# Reshaping a minibinder against a Bacillales acylphosphatase

The target was an acylphosphatase from Bacillales, a small enzyme that hydrolyses acyl phosphates. Its binding site combined a glycine-rich loop, the aromatic face of the following helix, and nearby strand and C-terminal residues.

Target sequence: MVRKRIVVHGRVQGVGFRYHVYQQALRLGIHGWVKNLPDGTVEIDAEGPASRMEPFVEAVKKGSPASKVTHLDIRDAEPAGFQQFEIRY

Starting binder, 76 residues: MSEEEKKRKEALFQGLLYLMALYQKDPNAEDEILRMVKFLKRIIKKYRKKGIISDSDFGDDKFMLNAIEKDYEKRR

Modelled complex:
Amino acid sequence: MVRKRIVVHGRVQGVGFRYHVYQQALRLGIHGWVKNLPDGTVEIDAEGPASRMEPFVEAVKKGSPASKVTHLDIRDAEPAGFQQFEIRY
Amino acid sequence: MSEEEKKRKEALFQGLLYLMALYQKDPNAEDEILRMVKFLKRIIKKYRKKGIISDSDFGDDKFMLNAIEKDYEKRR
């Protein structure tokens, strides 16, 4: 189990991006949450097996059709024991 | 934001998540799903005007609801 704290930069709010991340997390078995931040970025706290985390991060980089991801800030964290993946407001 | 508005906002998000789960699990329930899409579109518009949800929240929610609608149009 690995945990990644991700801040997504680009045109990523108001374009369905949080729902894209949510769908990818469900597909890959990633737990955690995704939230729009006041500065226009999207924050993700993601936890899962390392083998599932790699394709999850790639799906985040790809983004939704209406989004444009320009940069990810990624840092590791200790597993938190998330039981589901949720969208936060 | 008042506690009542916070509860309305949370109920909206639970409704949107329920719709997504229903669409994924039983997409043949088209009439029910499209009725929920129409209802939730009215609710997010109302809540944006009242300041209960932000412009970015509204855009995300509208995008998801429109995507479901377009998918059924393609199936026909």
């Amino acid at each position: 189990m690995v945990r990644k704290r991700i801040v997504v930069h680009g045109r990523v709010q108001g374009v369905g991006f949080r729902y894209h991340v949510y769908q990818q997390a469900l597909r890959l078995g990633i737990h955690g949450w995704v939230k729009n931040l006041p500065d226009g970025t999207v924050e993700i706290d993601a936890e899962g097996p390392a083998s599932r985390m790699e394709p999850f991060v790639e799906a985040v980089k790809k983004g939704s059709p209406a989004s444009k991801v320009t940069h990810l800030d990624i840092r590791d964290a200790e597993p938190a024991g998330f039981q589901q993946f949720e969208i936060r407001y | 934001m008042s506690e009542e508005e916070k509860k309305r906002k949370e109920a909206l998000f639970q409704g949107l998540l329920y719709l997504m789960a229903l669409y994924q699990k039983d997409p043949n329930a088209e009439d029910e799903i499209l009725r929920m899409v129409k209802f939730l579109k009215r609710i997010i518009k109302k809540y944006r005007k009242k300041g209960i949800i932000s412009d970015s929240d509204f855009g995300d929610d509208k995008f998801m609801l429109n995507a479901i609608e377009k998918d059924y149009e393609k199936r026909r």

The binder's first helix lay against target Y19, Y22, Q23 and Y89, while its third met the Q13–G16 loop, R18, Y19, N36 and A66. All structures and outcomes here came from prediction, and none was confirmed by experiment. Each mutant was built on the best design so far, the current lead, and compared with it.

## 1. F63Y

F63Y scored below the starting design. Binder F63, on the third helix, had rested against target V15, G16 and A66, and the mutant could not be placed reliably. The added hydroxyl may have been unwelcome on this small nonpolar patch.

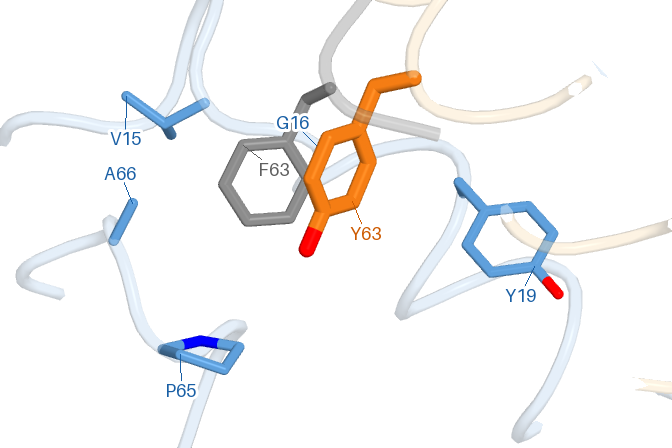
F63Y near target V15, G16 and A66, with the old side chain gray, the new one orange and target residues blue. Throughout, dashed lines are the polar contacts of just the one model drawn; only those that persist from model to model count as bonds in the text.

## 2. F63M

F63M was also inferior by the score, and its docking was uncertain. Methionine is hydrophobic but flexible; together with the tyrosine result, this suggested that the patch preferred a flat, wholly nonpolar ring.

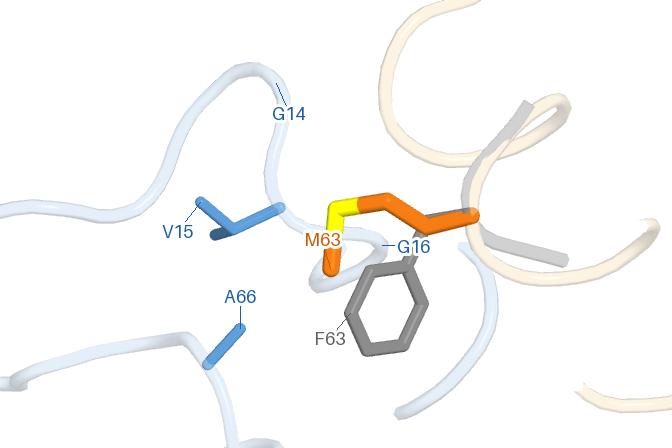
F63M, laid onto the earlier design's pose, beside target V15, G16 and A66.

## 3. F13H and D57L

With F13H and D57L, the binder was less likely to bind, by the model. Its F13 had leaned on target Y89, and its D57 had formed a salt bridge with target R18. No dependable arrangement emerged. Either a more polar ring or the lost charge could have been responsible.

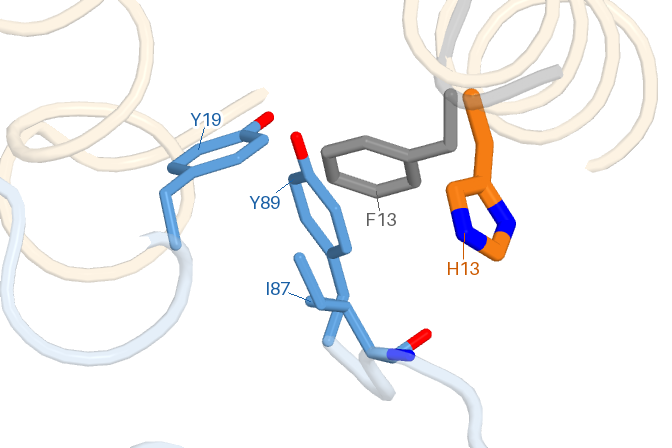
F13H, laid onto the earlier design's pose, near target Y19, I87 and Y89.

## 4. D60E

D60E scored below the current lead. Binder D60 hydrogen-bonded to the backbone of target G14, V15 and G16 and to N36, and paired with R18, much as a bound phosphate might. Glutamate kept the charge but gave no trustworthy complex, probably because its extra methylene pushed the carboxylate out of register.

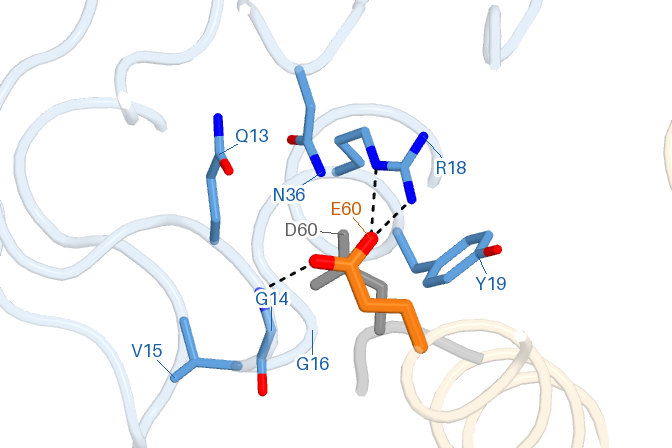
D60E beside the target's G14–G16 loop, R18 and N36.

## 5. L16M and Q24M

The pair L16M and Q24M proved inferior by the score. Both first-helix residues had only grazed the target, L16 at Y19 and Y89, and Q24 at Q23 and L26. The mutant's placement was unresolved, which such marginal contacts did not explain.

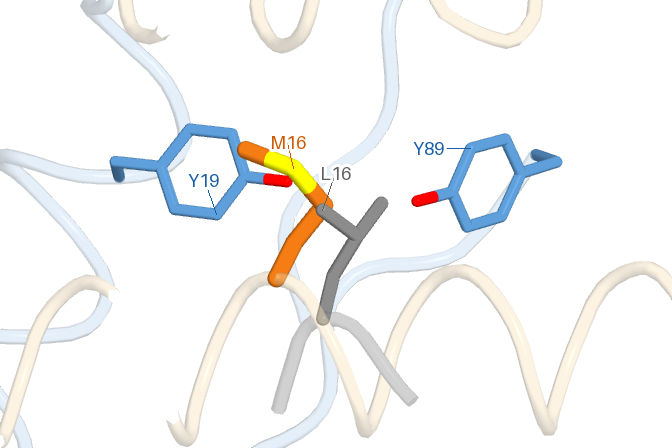
L16M near target Y19 and Y89.

## 6. L16I and D61H

L16I with D61H scored far above the starting design and became the current lead. Binder I16 packed against target Y19, which leucine had only brushed. On the third helix, H61 retained the aspartate's packing and hydrogen bond with Y19, though not its bond to Y89.

Binder E10, F13 and L17 also picked up target Y89, R18 and Y19, respectively, while a few other contacts lapsed. Closer enclosure of Y19 plausibly helped, but neither replacement could be credited alone.

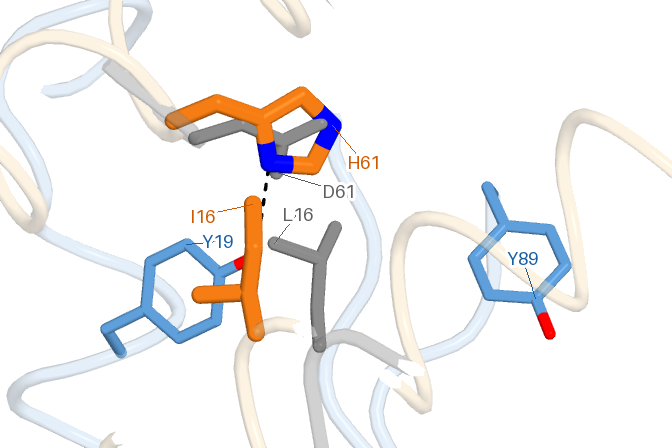
L16I and D61H beside target Y19 and Y89.

## 7. M20S

M20S left the binder less likely to bind, by the model. The first-helix methionine had covered target Y19 and Q23, whereas serine scarcely reached Q23. Binder D60 also lost its hydrogen bond to target N36. The position seemed to need more nonpolar bulk.

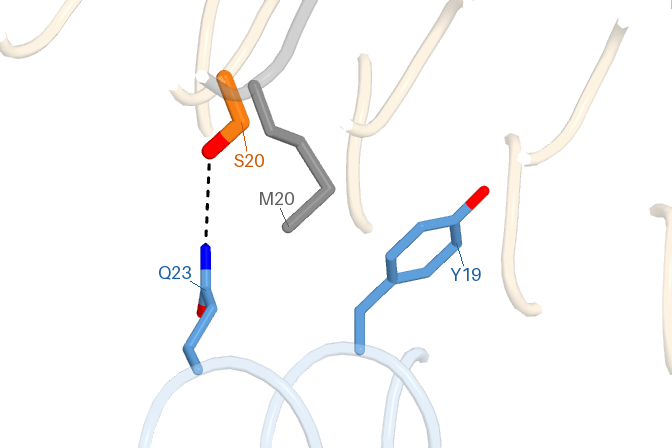
M20S near target Y19 and Q23.

## 8. S56Y

S56Y scored below the current lead. Binder S56, on the third helix, had only skirted the target loop, and tyrosine pressed against Q13 and G14. Contacts shifted in both directions elsewhere, and binder D60 lost its bond to target N36. A large ring so near that aspartate may have disturbed its seating.

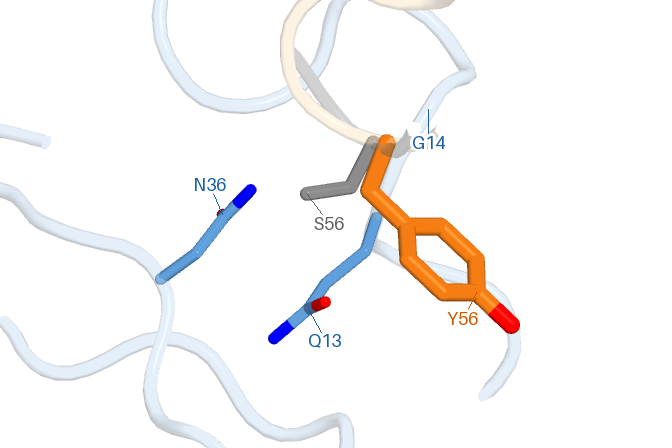
S56Y beside target Q13, G14 and N36.

## 9. F13V

By the score, F13V was inferior. Binder F13 had spanned target R18, I87 and Y89, while valine reached only the last two. The short, β-branched side chain probably underfilled the space, and it is also a poor helix former.

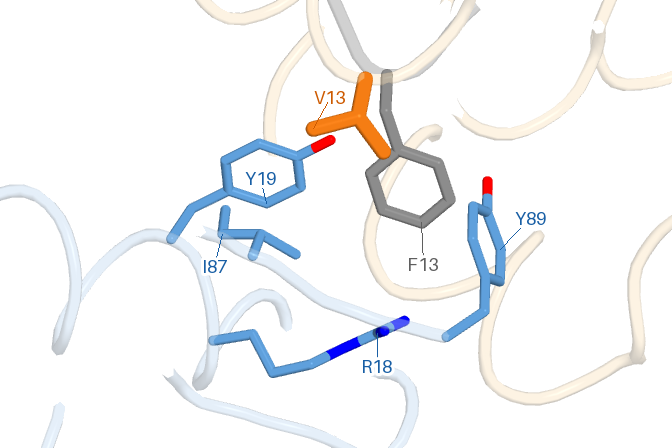
F13V among target R18, Y19, I87 and Y89.

## 10. E10V and S56T

Combining E10V and S56T made binding far less likely, by the model. Binder V10 lay against target Y89 as the glutamate had, and T56 added packing on target Q13, so the contacts offered no clear explanation. Both replacements put β-branched residues into helices, a possible cost that could not be divided between them.

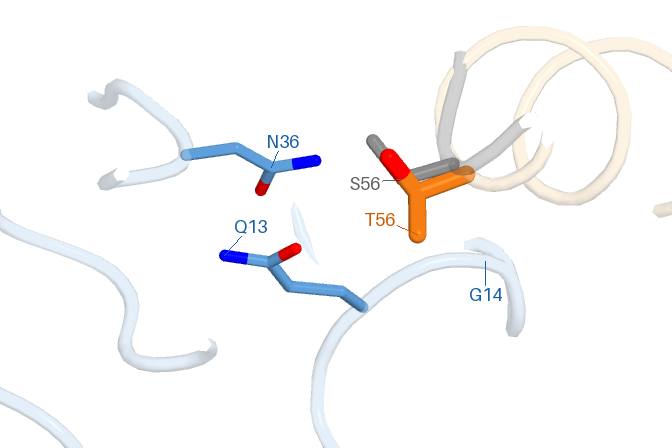
S56T near target Q13, G14 and N36.

## 11. K9I and D60Q

The mutant carrying K9I and D60Q scored far below the current lead, with no credible binding geometry. Binder K9, on the first helix, had lain against target Y89. Glutamine at 60 removed the charge that paired with target R18 and suited the loop's backbone amides. That was the likelier culprit, although K9I may have contributed.

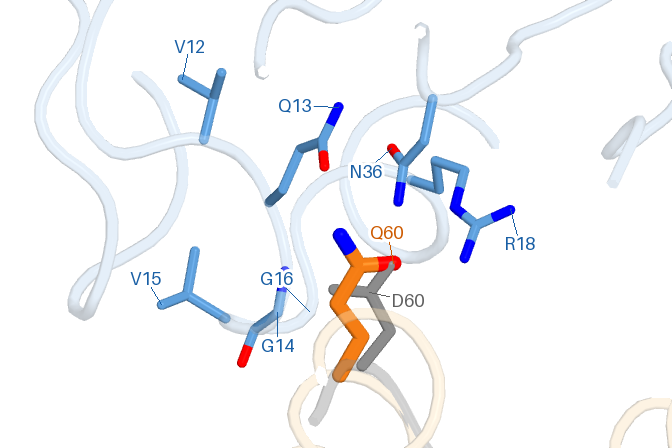
D60Q, laid onto the earlier design's pose, beside the target's G14–G16 loop, R18 and N36.

## 12. K9Y and D60E

K9Y together with D60E was far inferior by the score, and the complex was again poorly defined. D60E alone had already hurt the starting design, so an overlong acid in the target loop was a reasonable suspect. This mutant did not isolate the tyrosine's effect.

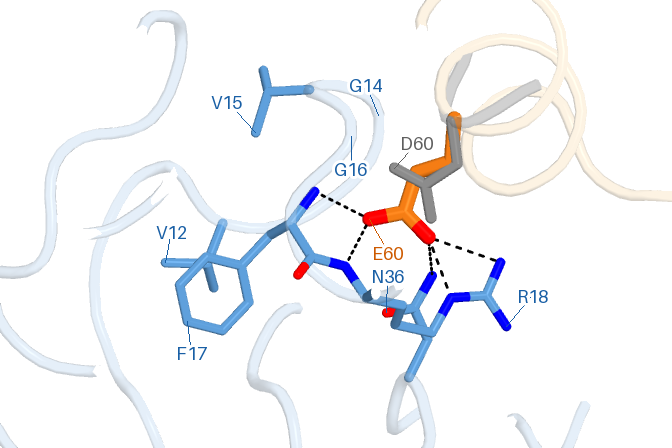
D60E near the target's G14–G16 loop, R18 and N36.

## 13. K9R

K9R was more likely to bind, by the model, and became the current lead. Arginine preserved the lysine's packing on target Y89 and added a backbone hydrogen bond with it. Binder F13 traded target R18 for Y19 and R88, and binder I53 regained Y89. A long, positively charged hydrogen-bond donor may have suited the target's exposed C-terminus.

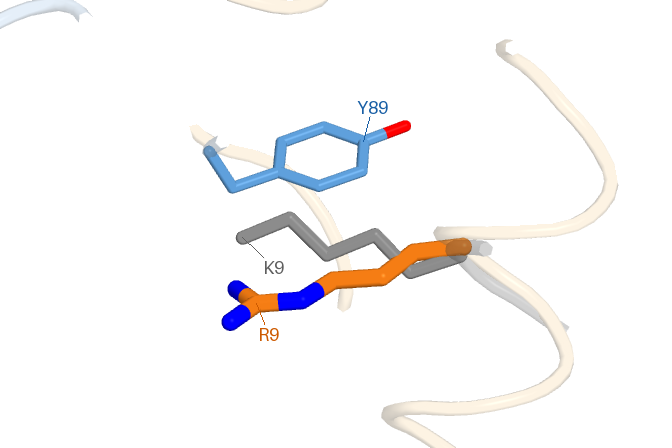
K9R beside target Y89.

## 14. R9Y

R9Y scored far below the current lead. Tyrosine still touched target Y89, but the hydrogen bond disappeared, as did packing between binder F13, L17 and I53 and target R88, Y19 and Y89, respectively. Contact alone was apparently insufficient at position 9, where charge and flexibility may have mattered.

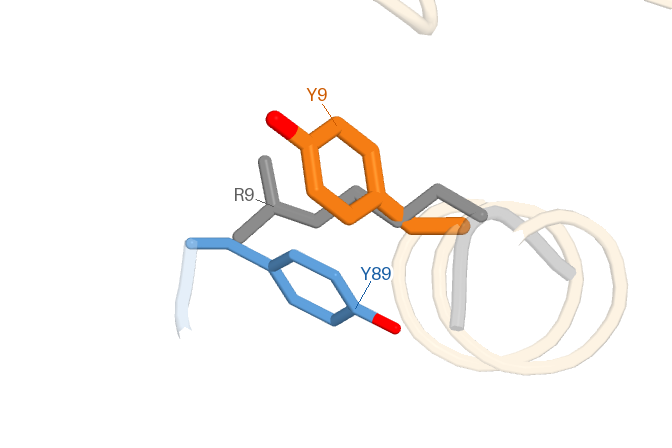
R9Y beside target Y89.

## 15. F13L

F13L was far superior by the score and took over as the current lead. Leucine kept the phenylalanine's contacts with target Y19, I87 and Y89, giving up only R88. Meanwhile, binder S56 settled against target Q13 and hydrogen-bonded to N36. Longer than valine and less bulky than phenylalanine, leucine may have filled the space while letting both helices seat better.

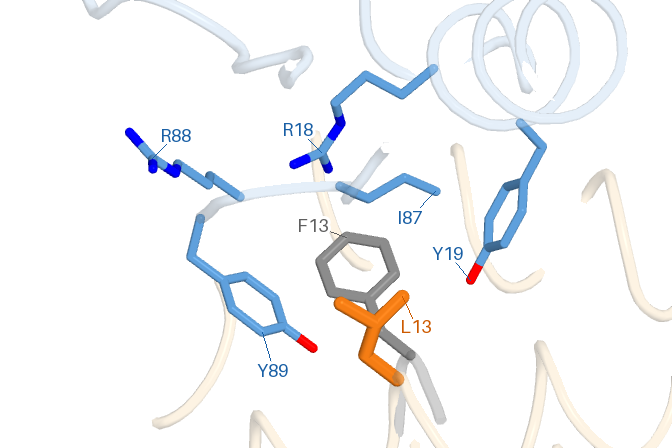
F13L among target R18, Y19, I87, R88 and Y89.

## 16. M20L

M20L scored about level with the current lead and was not retained. Leucine still packed on target Q23, although both it and binder L13 lost contact with target Y19. Set against the serine result, this suggested that a sizeable nonpolar side chain reaching Q23 was enough.

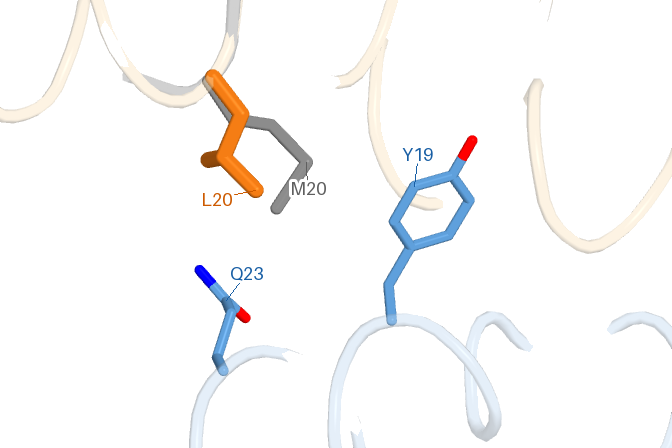
M20L near target Y19 and Q23.

## What the target wants from a binder

The best design was the mutant from step 15, carrying K9R, F13L, L16I and D61H. It scored far above the start, and its interface was predicted with confidence.

Final sequence: MSEEEKKRREALLQGILYLMALYQKDPNAEDEILRMVKFLKRIIKKYRKKGIISDSDFGDHKFMLNAIEKDYEKRR

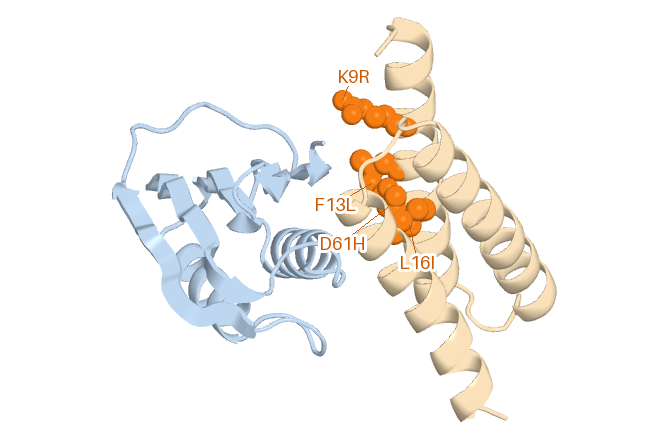
The final complex, with the target pale blue, the binder pale orange and side chains that differ from the start as orange spheres.

The predictions favored a short acid, binder D60, in the target's G14–G16 loop, with D57 sharing target R18 and a small serine at 56 reaching N36. Beside the loop, they preferred phenylalanine at 63 over target V15 and A66.

Target Y19 was best surrounded by binder L13, I16, L17, M20, H61 and M64, a largely nonpolar shell in which the histidine also hydrogen-bonded to Y19 and Y89. I16 and H61 were supported only as a pair. At the target's C-terminus, the model preferred arginine at binder position 9 and leucine at 13, while position 20 accepted methionine or leucine.

The predictions argued against lengthening or neutralizing D60, replacing F63 with tyrosine or methionine, placing tyrosine at 9 or 56, and shrinking 13 to valine or 20 to serine.